User: The target is 5-hydroxyisourate hydrolase: MAQGSPLTTHILDTARGCPARNVPISLYRRQNDGWHLLANGATNNDGRCPGLLTQQQFTQGTYKLYFDTGAYYNMLDEKGFFPYVEVVFVINEPNQHYHVPLLLSPYSYSTYRGS
The starting design is an 89-residue minibinder: SLEEEEEREMRRSERVVLRELRRRYRREGYEPTNLVADWNFGIFIFVVKIERKDGKPKVFLIMASRTSEPLVFRYRFKKSGETFEARIQ

Backbone model:
Amino acid sequence: MAQGSPLTTHILDTARGCPARNVPISLYRRQNDGWHLLANGATNNDGRCPGLLTQQQFTQGTYKLYFDTGAYYNMLDEKGFFPYVEVVFVINEPNQHYHVPLLLSPYSYSTYRGS
Amino acid sequence: SLEEEEEREMRRSERVVLRELRRRYRREGYEPTNLVADWNFGIFIFVVKIERKDGKPKVFLIMASRTSEPLVFRYRFKKSGETFEARIQ
């Protein structure tokens, strides 16, 4: 499998006008008794986190991306309203590519599904 | 490939966005100093910072979406609770 992940994210700091670097990220898949951790990482200098999971790991199900935005703002010596952000989504066709970015500011966030 | 064509379209839209921001804010002394790009199902997202000497920077979130005319995009610019739109060829 190439280095491309079937699931990608990108964090953009819309207040500072830059990528959000060094944001800790956790990826989970829903199982009967809760969330099963699949991967941990942090955003790079471009605000991306490549290689979170492989195609083999990516199956049908409900997934959660956890963004430790509190740690991000602590590293900047700033306060944000959201101690963390979680985005939950459903994958029905795991052989497609999914892009789930985060547009982040201290008191607002937005996400969308891209490809 | 389709991915390569979309990247070329995104870079073209990037130039349009920067040119429009320069045109609108040059007289106030602002220049773009940073741009981050992302894309989403035929929509391009840009976060652009513009700065001037001795002034607070302005940061714009721009969404560029396709129109019915080929190679023509609609741009929505948003800044700190303000929104304006432009249709730029």
């Amino acid at each position: 499998m190439a280095q491309g992940s079937p699931l990608t994210t990108h964090i953009l700091d819309t207040a500072r006008g830059c990528p959000a670097r060094n944001v800790p990220i956790s990826l989970y898949r829903r199982q009967n008794d809760g969330w099963h951790l699949l991967a941990n990482g942090a955003t790079n200098n471009d605000g991306r986190c490549p290689g979170l999971l492989t195609q083999q790991q990516f199956t049908q199900g409900t997934y959660k991306l956890y963004f430790d935005t509190g740690a991000y703002y602590n590293m900047l010596d700033e306060k944000g309203f959201f101690p963390y952000v979680e985005v939950v989504f459903v994958i029905n066709e795991p052989n497609q590519h999914y892009h789930v970015p985060l547009l982040l500011s201290p008191y607002s966030y937005s996400t969308y599904r891209g490809s | 490939s389709l991915e390569e064509e979309e990247e070329r379209e995104m870079r073209r839209s990037e130039r349009v966005v920067l040119r429009e921001l320069r045109r609108r804010y040059r007289r106030e002394g602002y220049e773009p100093t940073n741009l981050v790009a992302d894309w989403n199902f035929g929509i391009f997202i840009f976060v652009v910072k513009i700065e001037r000497k001795d002034g607070k920077p302005k940061v714009f979130l721009i969404m560029a979406s396709r129109t019915s005319e080929p190679l023509v995009f609609r741009y929505r610019f948003k800044k700190s609770g303000e929104t304006f739109e432009a249709r730029i060829q």
Where does it sit on the target?

Reply: It lays a beta sheet across target residues H10, L12 and T14 through P19, extending to R48, H99, L103 and the tail from Y112 to S115. The binder's first strand supplies N34, V36, D38 and N40, the following loop F41, the second strand I45 and V47, and the third V59 and L61. All structures and mutation effects here come from computed predictions, not measurements.

User: What does W39E+V59M do?

Reply: It is expected to hurt badly. Binder W39 only grazes target H99 and S115, while binder V59 rests against target T14 and G17. The mutant has no reliable placement. A longer methionine may crowd that patch, but the new glutamate could also be responsible.

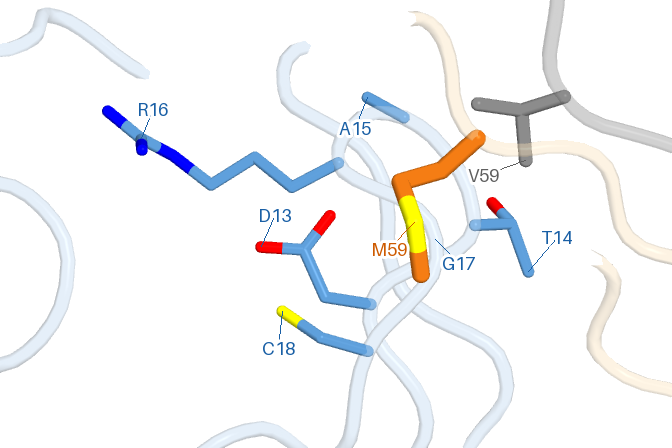
V59M is overlaid on the earlier pose, with the old side chain gray, the new one orange and target residues D13 through C18 blue. The close-ups each come from a single predicted structure, whose polar contacts are dashed; the text follows the consensus of the predictions, so the two can differ.

User: How about E3D+F41D?

Reply: This pair should help, and it becomes the baseline. Binder F41 lies against target R113, G114 and S115, whereas D41 touches only G114, and binder N40 gains a hydrogen bond to the target's Y112 backbone. Aspartate may suit the positive R113 nearby. Binder position 3, in the helix, makes no steady target contact either way, though its share cannot be separated.

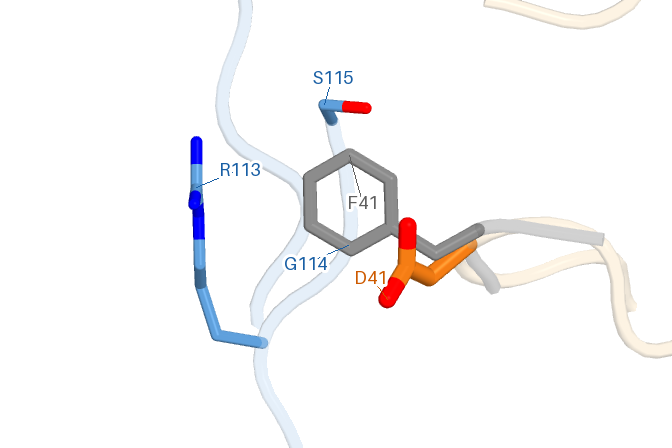
F41D is shown beside target R113, G114 and S115.

User: And T33S+N34I?

Reply: Expect it to hurt a great deal. Binder N34 hydrogen-bonds to the target's G17 backbone, which an isoleucine side chain cannot do, while binder T33 has no steady target contact. Losing that bond is a plausible cause, but the mutant cannot be placed with confidence.

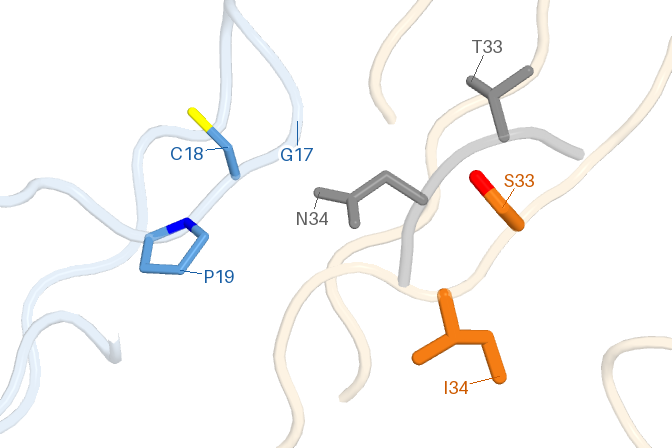
T33S+N34I is overlaid on the earlier pose near target G17, C18 and P19.

User: What happens with D38M+K49D?

Reply: It is predicted to hurt severely. Binder D38 hydrogen-bonds to target H10 and H99 and forms a salt bridge with target R48, chemistry that methionine cannot reproduce. Binder K49 only brushes target R16 and G17, but its charge reversal may contribute. No dependable complex emerges.

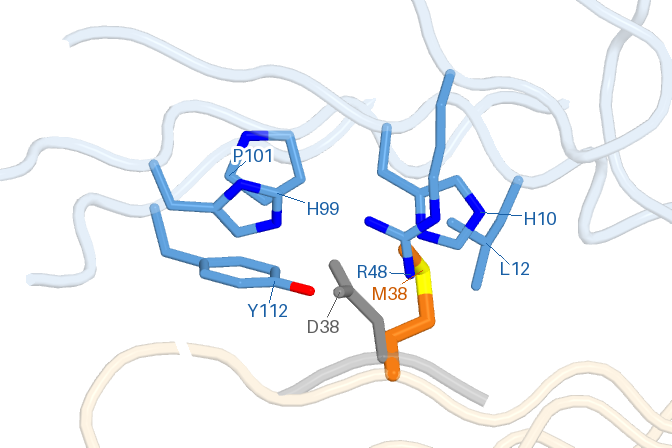
D38M is overlaid on the earlier pose among target H10, R48, H99 and Y112.

User: What about V36N?

Reply: That mutation is expected to hurt greatly. Binder V36 nestles against target L12, C18 and P19, and with asparagine the placement becomes uncertain. This nonpolar patch probably offers an amide little to replace its hydrogen bonds with water.

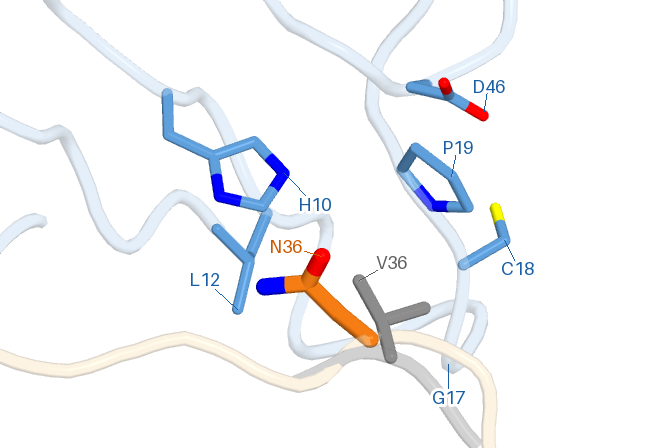
V36N is overlaid on the earlier pose facing target L12, C18 and P19.

User: How does A37H+I45Y fare?

Reply: It is likely to hurt. Binder position 37 skims target H10 and R48 before and after, and binder position 45 stays against target Y112. Both side chains grow, but the contacts do not explain the decline.

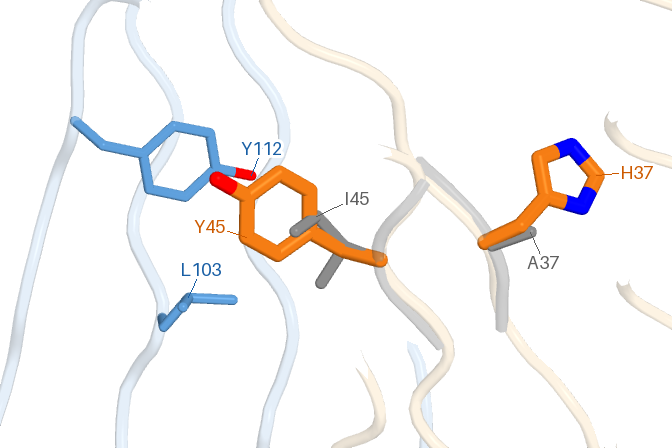
A37H+I45Y appears with target L103 and Y112.

User: What is the effect of K49Y?

Reply: It should hurt substantially. Binder K49 makes only glancing contact with target R16 and G17, yet the mutant has no trustworthy pose. A bulky ring may fit this edge less easily than flexible lysine, though such light contacts leave the cause unclear.

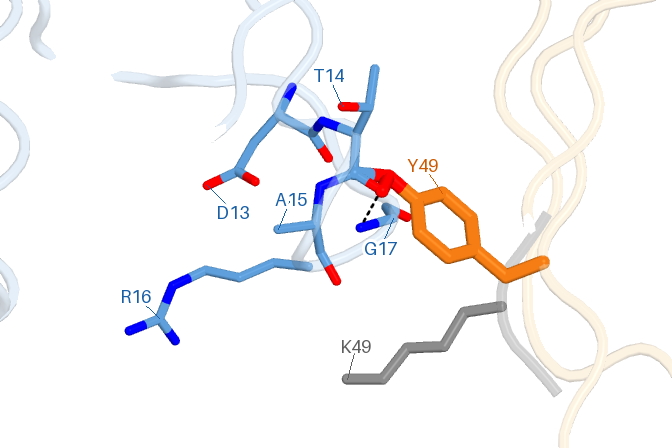
K49Y is shown alongside target D13 through G17.

User: And W39K+P57E?

Reply: This mutant is expected to help greatly and becomes the baseline, retaining E3D+F41D. Binder W39 grazes target H99, K39 grazes H99 and Y112, and binder position 57 has no steady target contact in either form. The gains lie elsewhere: binder D38 meets target L12, binder I43 meets target Y112, and binder K49 hydrogen-bonds to the target's R16 backbone. Either mutation, or both, may let the sheet settle more closely.

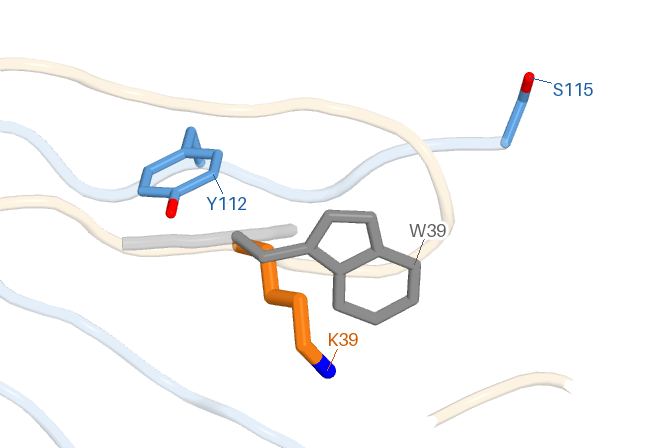
W39K is drawn with target Y112 and S115.

User: What does V36Y do?

Reply: The prediction is that it hurts badly. Tyrosine still touches target C18 and P19 but trades L12 for G17. Binder N34 loses its bond to target G17, while binder D38 and I43 lose contact with target L12 and Y112, respectively. Together with V36N, this suggests that the position needs a side chain both compact and nonpolar.

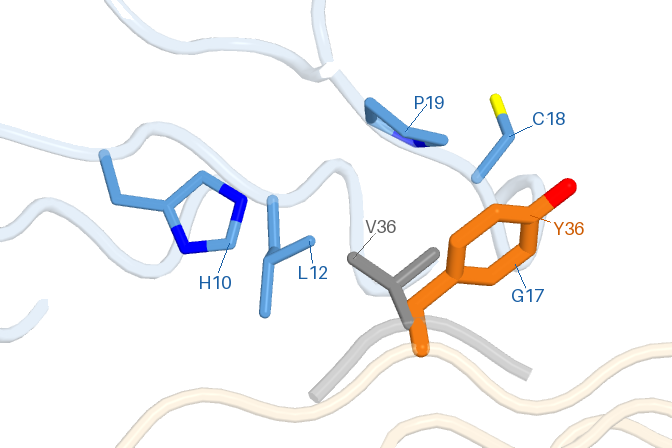
V36Y is shown with target L12, G17, C18 and P19.

User: How about N34S?

Reply: It is expected to make little difference, so the baseline keeps N34. Serine preserves the hydrogen bond to the target's G17 backbone, suggesting that either small polar side chain can serve.

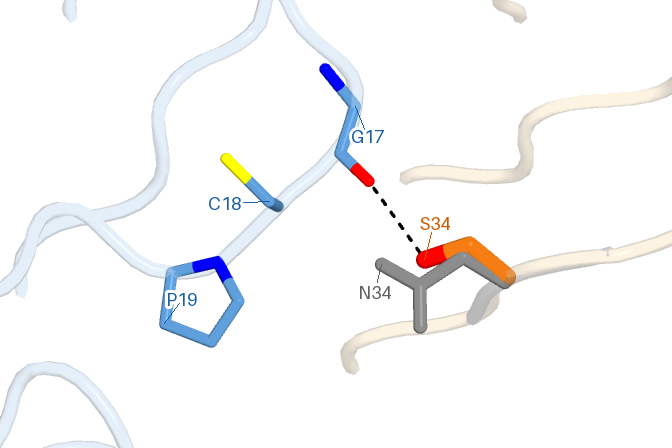
N34S appears beside target G17, C18 and P19.

User: What happens with K49I+L61I?

Reply: Together they should hurt considerably. Isoleucine's side chain cannot replace binder K49's hydrogen bond to the target's R16 backbone. Binder L61 leans on target T14 and L103, where a differently branched shape might fit poorly. The mutant lacks a reliable pose, and neither mutation can be singled out.

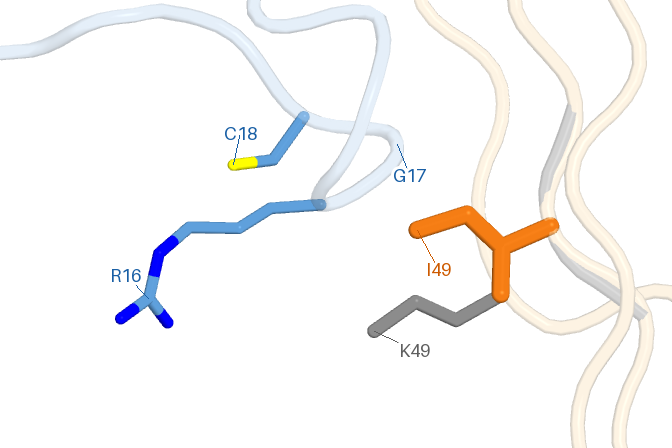
K49I is overlaid on the earlier pose near target R16, G17 and C18.

User: And N40L?

Reply: Leucine here is expected to hurt sharply. Binder N40 hydrogen-bonds to the backbones of target H99 and Y112, and its own backbone bonds to that of target G114. Leucine touches target H99, P101, Y112 and G114 but makes none of those bonds. The baseline's salt bridge between binder D41 and target R113 also disappears, as does the packing of binder D38 and I43 against target Y112. Nonpolar contact seems a poor substitute for the amide's directional bonds.

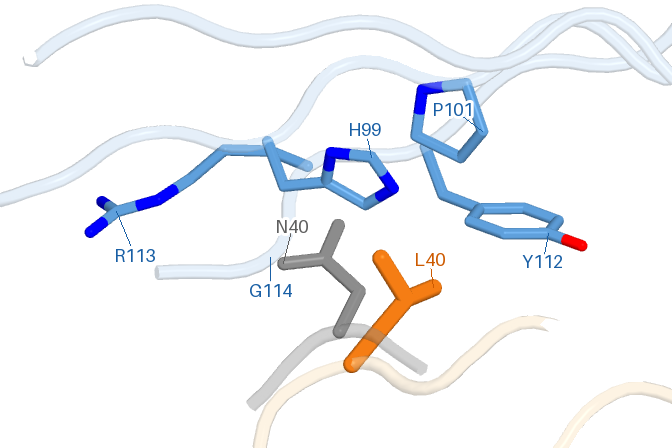
N40L is shown among target H99, P101, Y112, R113 and G114.

User: What about I43Y?

Reply: It is predicted to hurt a lot. On the binder's second strand, I43 sits against target Y112 and G114, whereas tyrosine finds no steady contact. Binder K39 gains packing and hydrogen bonds with target S115, but binder D38 loses its salt bridge to target R48 and its packing against H99 and Y112. The larger ring may rearrange the interface around the target's tail.

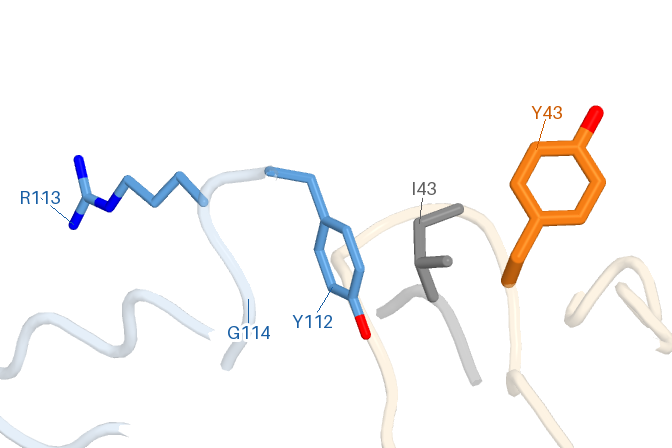
I43Y is drawn beside target Y112, R113 and G114.

User: How does M63E fare?

Reply: It is expected to help, so it joins the baseline. Neither side chain makes steady target contact from this spot on the binder's third strand, although the backbone of binder K39 gains a hydrogen bond to target Y112. The effect appears indirect, and the contacts do not reveal how it arises.

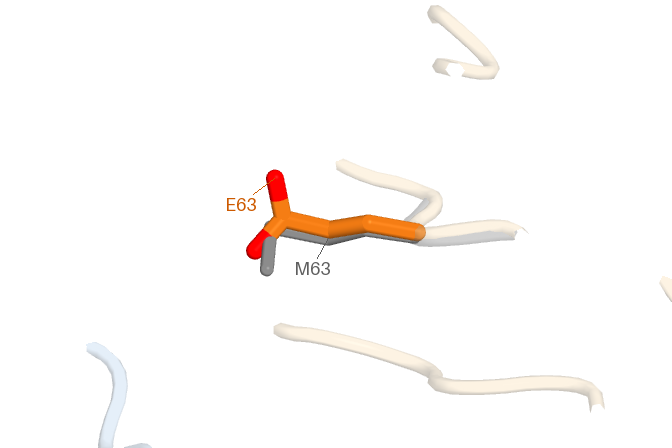
M63E is shown with no target residue close enough to draw.

User: What does N34H+V59T do?

Reply: Expect this pair to hurt severely. Binder N34 bonds to the backbone of target G17, and binder V59 rests on that same glycine. Histidine can form hydrogen bonds but may be too large, while threonine puts a hydroxyl into a nonpolar contact. Either could explain why no convincing pose emerges.

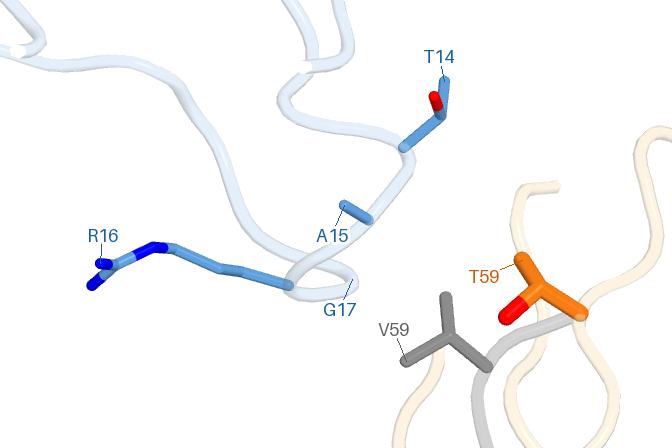
V59T appears with target T14 through G17.

User: And N34L+N40W?

Reply: These are expected to hurt greatly. Both remove binder amides at positions that bond to the target's backbone, N34 to G17 and N40 to H99 and Y112. The mutant's placement is uncertain. The result agrees with N40L, although the blame here cannot be divided.

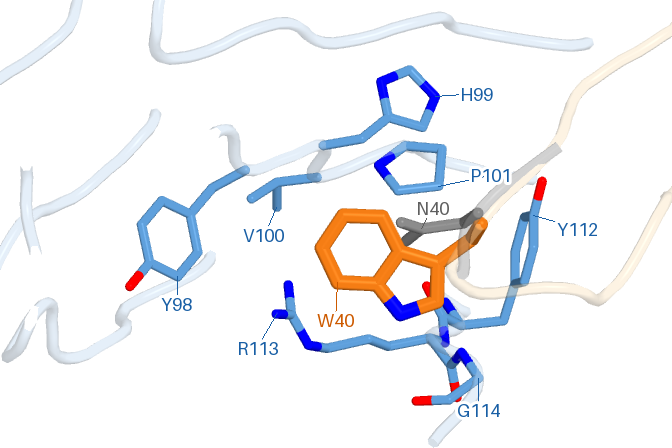
N40W is overlaid on the earlier pose among target H99, P101, Y112 and G114.

User: Which design comes out best overall?

Reply: The one carrying E3D+W39K+F41D+P57E+M63E, which is predicted to be far better than the start and has a confidently modelled interface: SLDEEEEREMRRSERVVLRELRRRYRREGYEPTNLVADKNDGIFIFVVKIERKDGKEKVFLIEASRTSEPLVFRYRFKKSGETFEARIQ

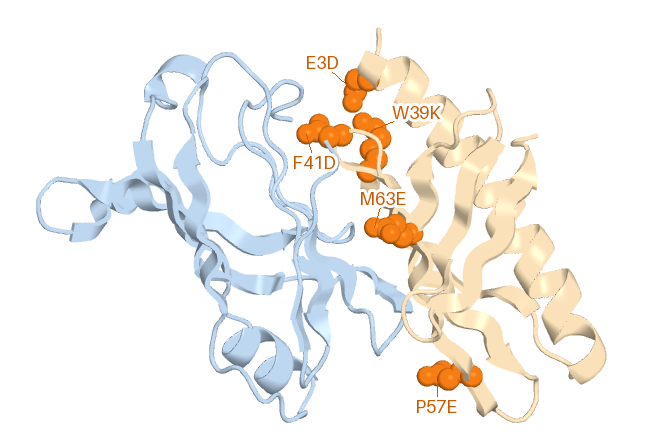
The whole final complex is shown with the target pale blue, the binder pale orange and side chains that differ from the start as orange spheres.

User: What does this target want from a binder?

Reply: The predictions favor a sheet that combines precise polar contacts with compact nonpolar ones. Binder D38 offers a carboxylate to target H10, R48, H99 and Y112, and binder N40 offers an amide to the target's backbone. Binder position 34 suits asparagine or serine for the target's G17 backbone, binder K49 reaches the backbone of target R16, and binder D41 pairs with target R113.

For packing, they favor valine at binder position 36 against target L12, C18 and P19, and isoleucines at binder positions 43 and 45 around target Y112. Binder V47, V59 and L61 cover target L12, T14, G17 and L103. Charged residues at the margins or away from the target also feature, namely binder K39, E57 and E63, though only the benefit of E63 is isolated.

The predictions argue against tyrosine at binder positions 36, 43 and 49, a polar amide at 36, and trading the hydrogen bonds at 40 for hydrophobic bulk. Paired mutations also suggest, less firmly, keeping the acid at 38, the valine at 59 and a small polar side chain at 34.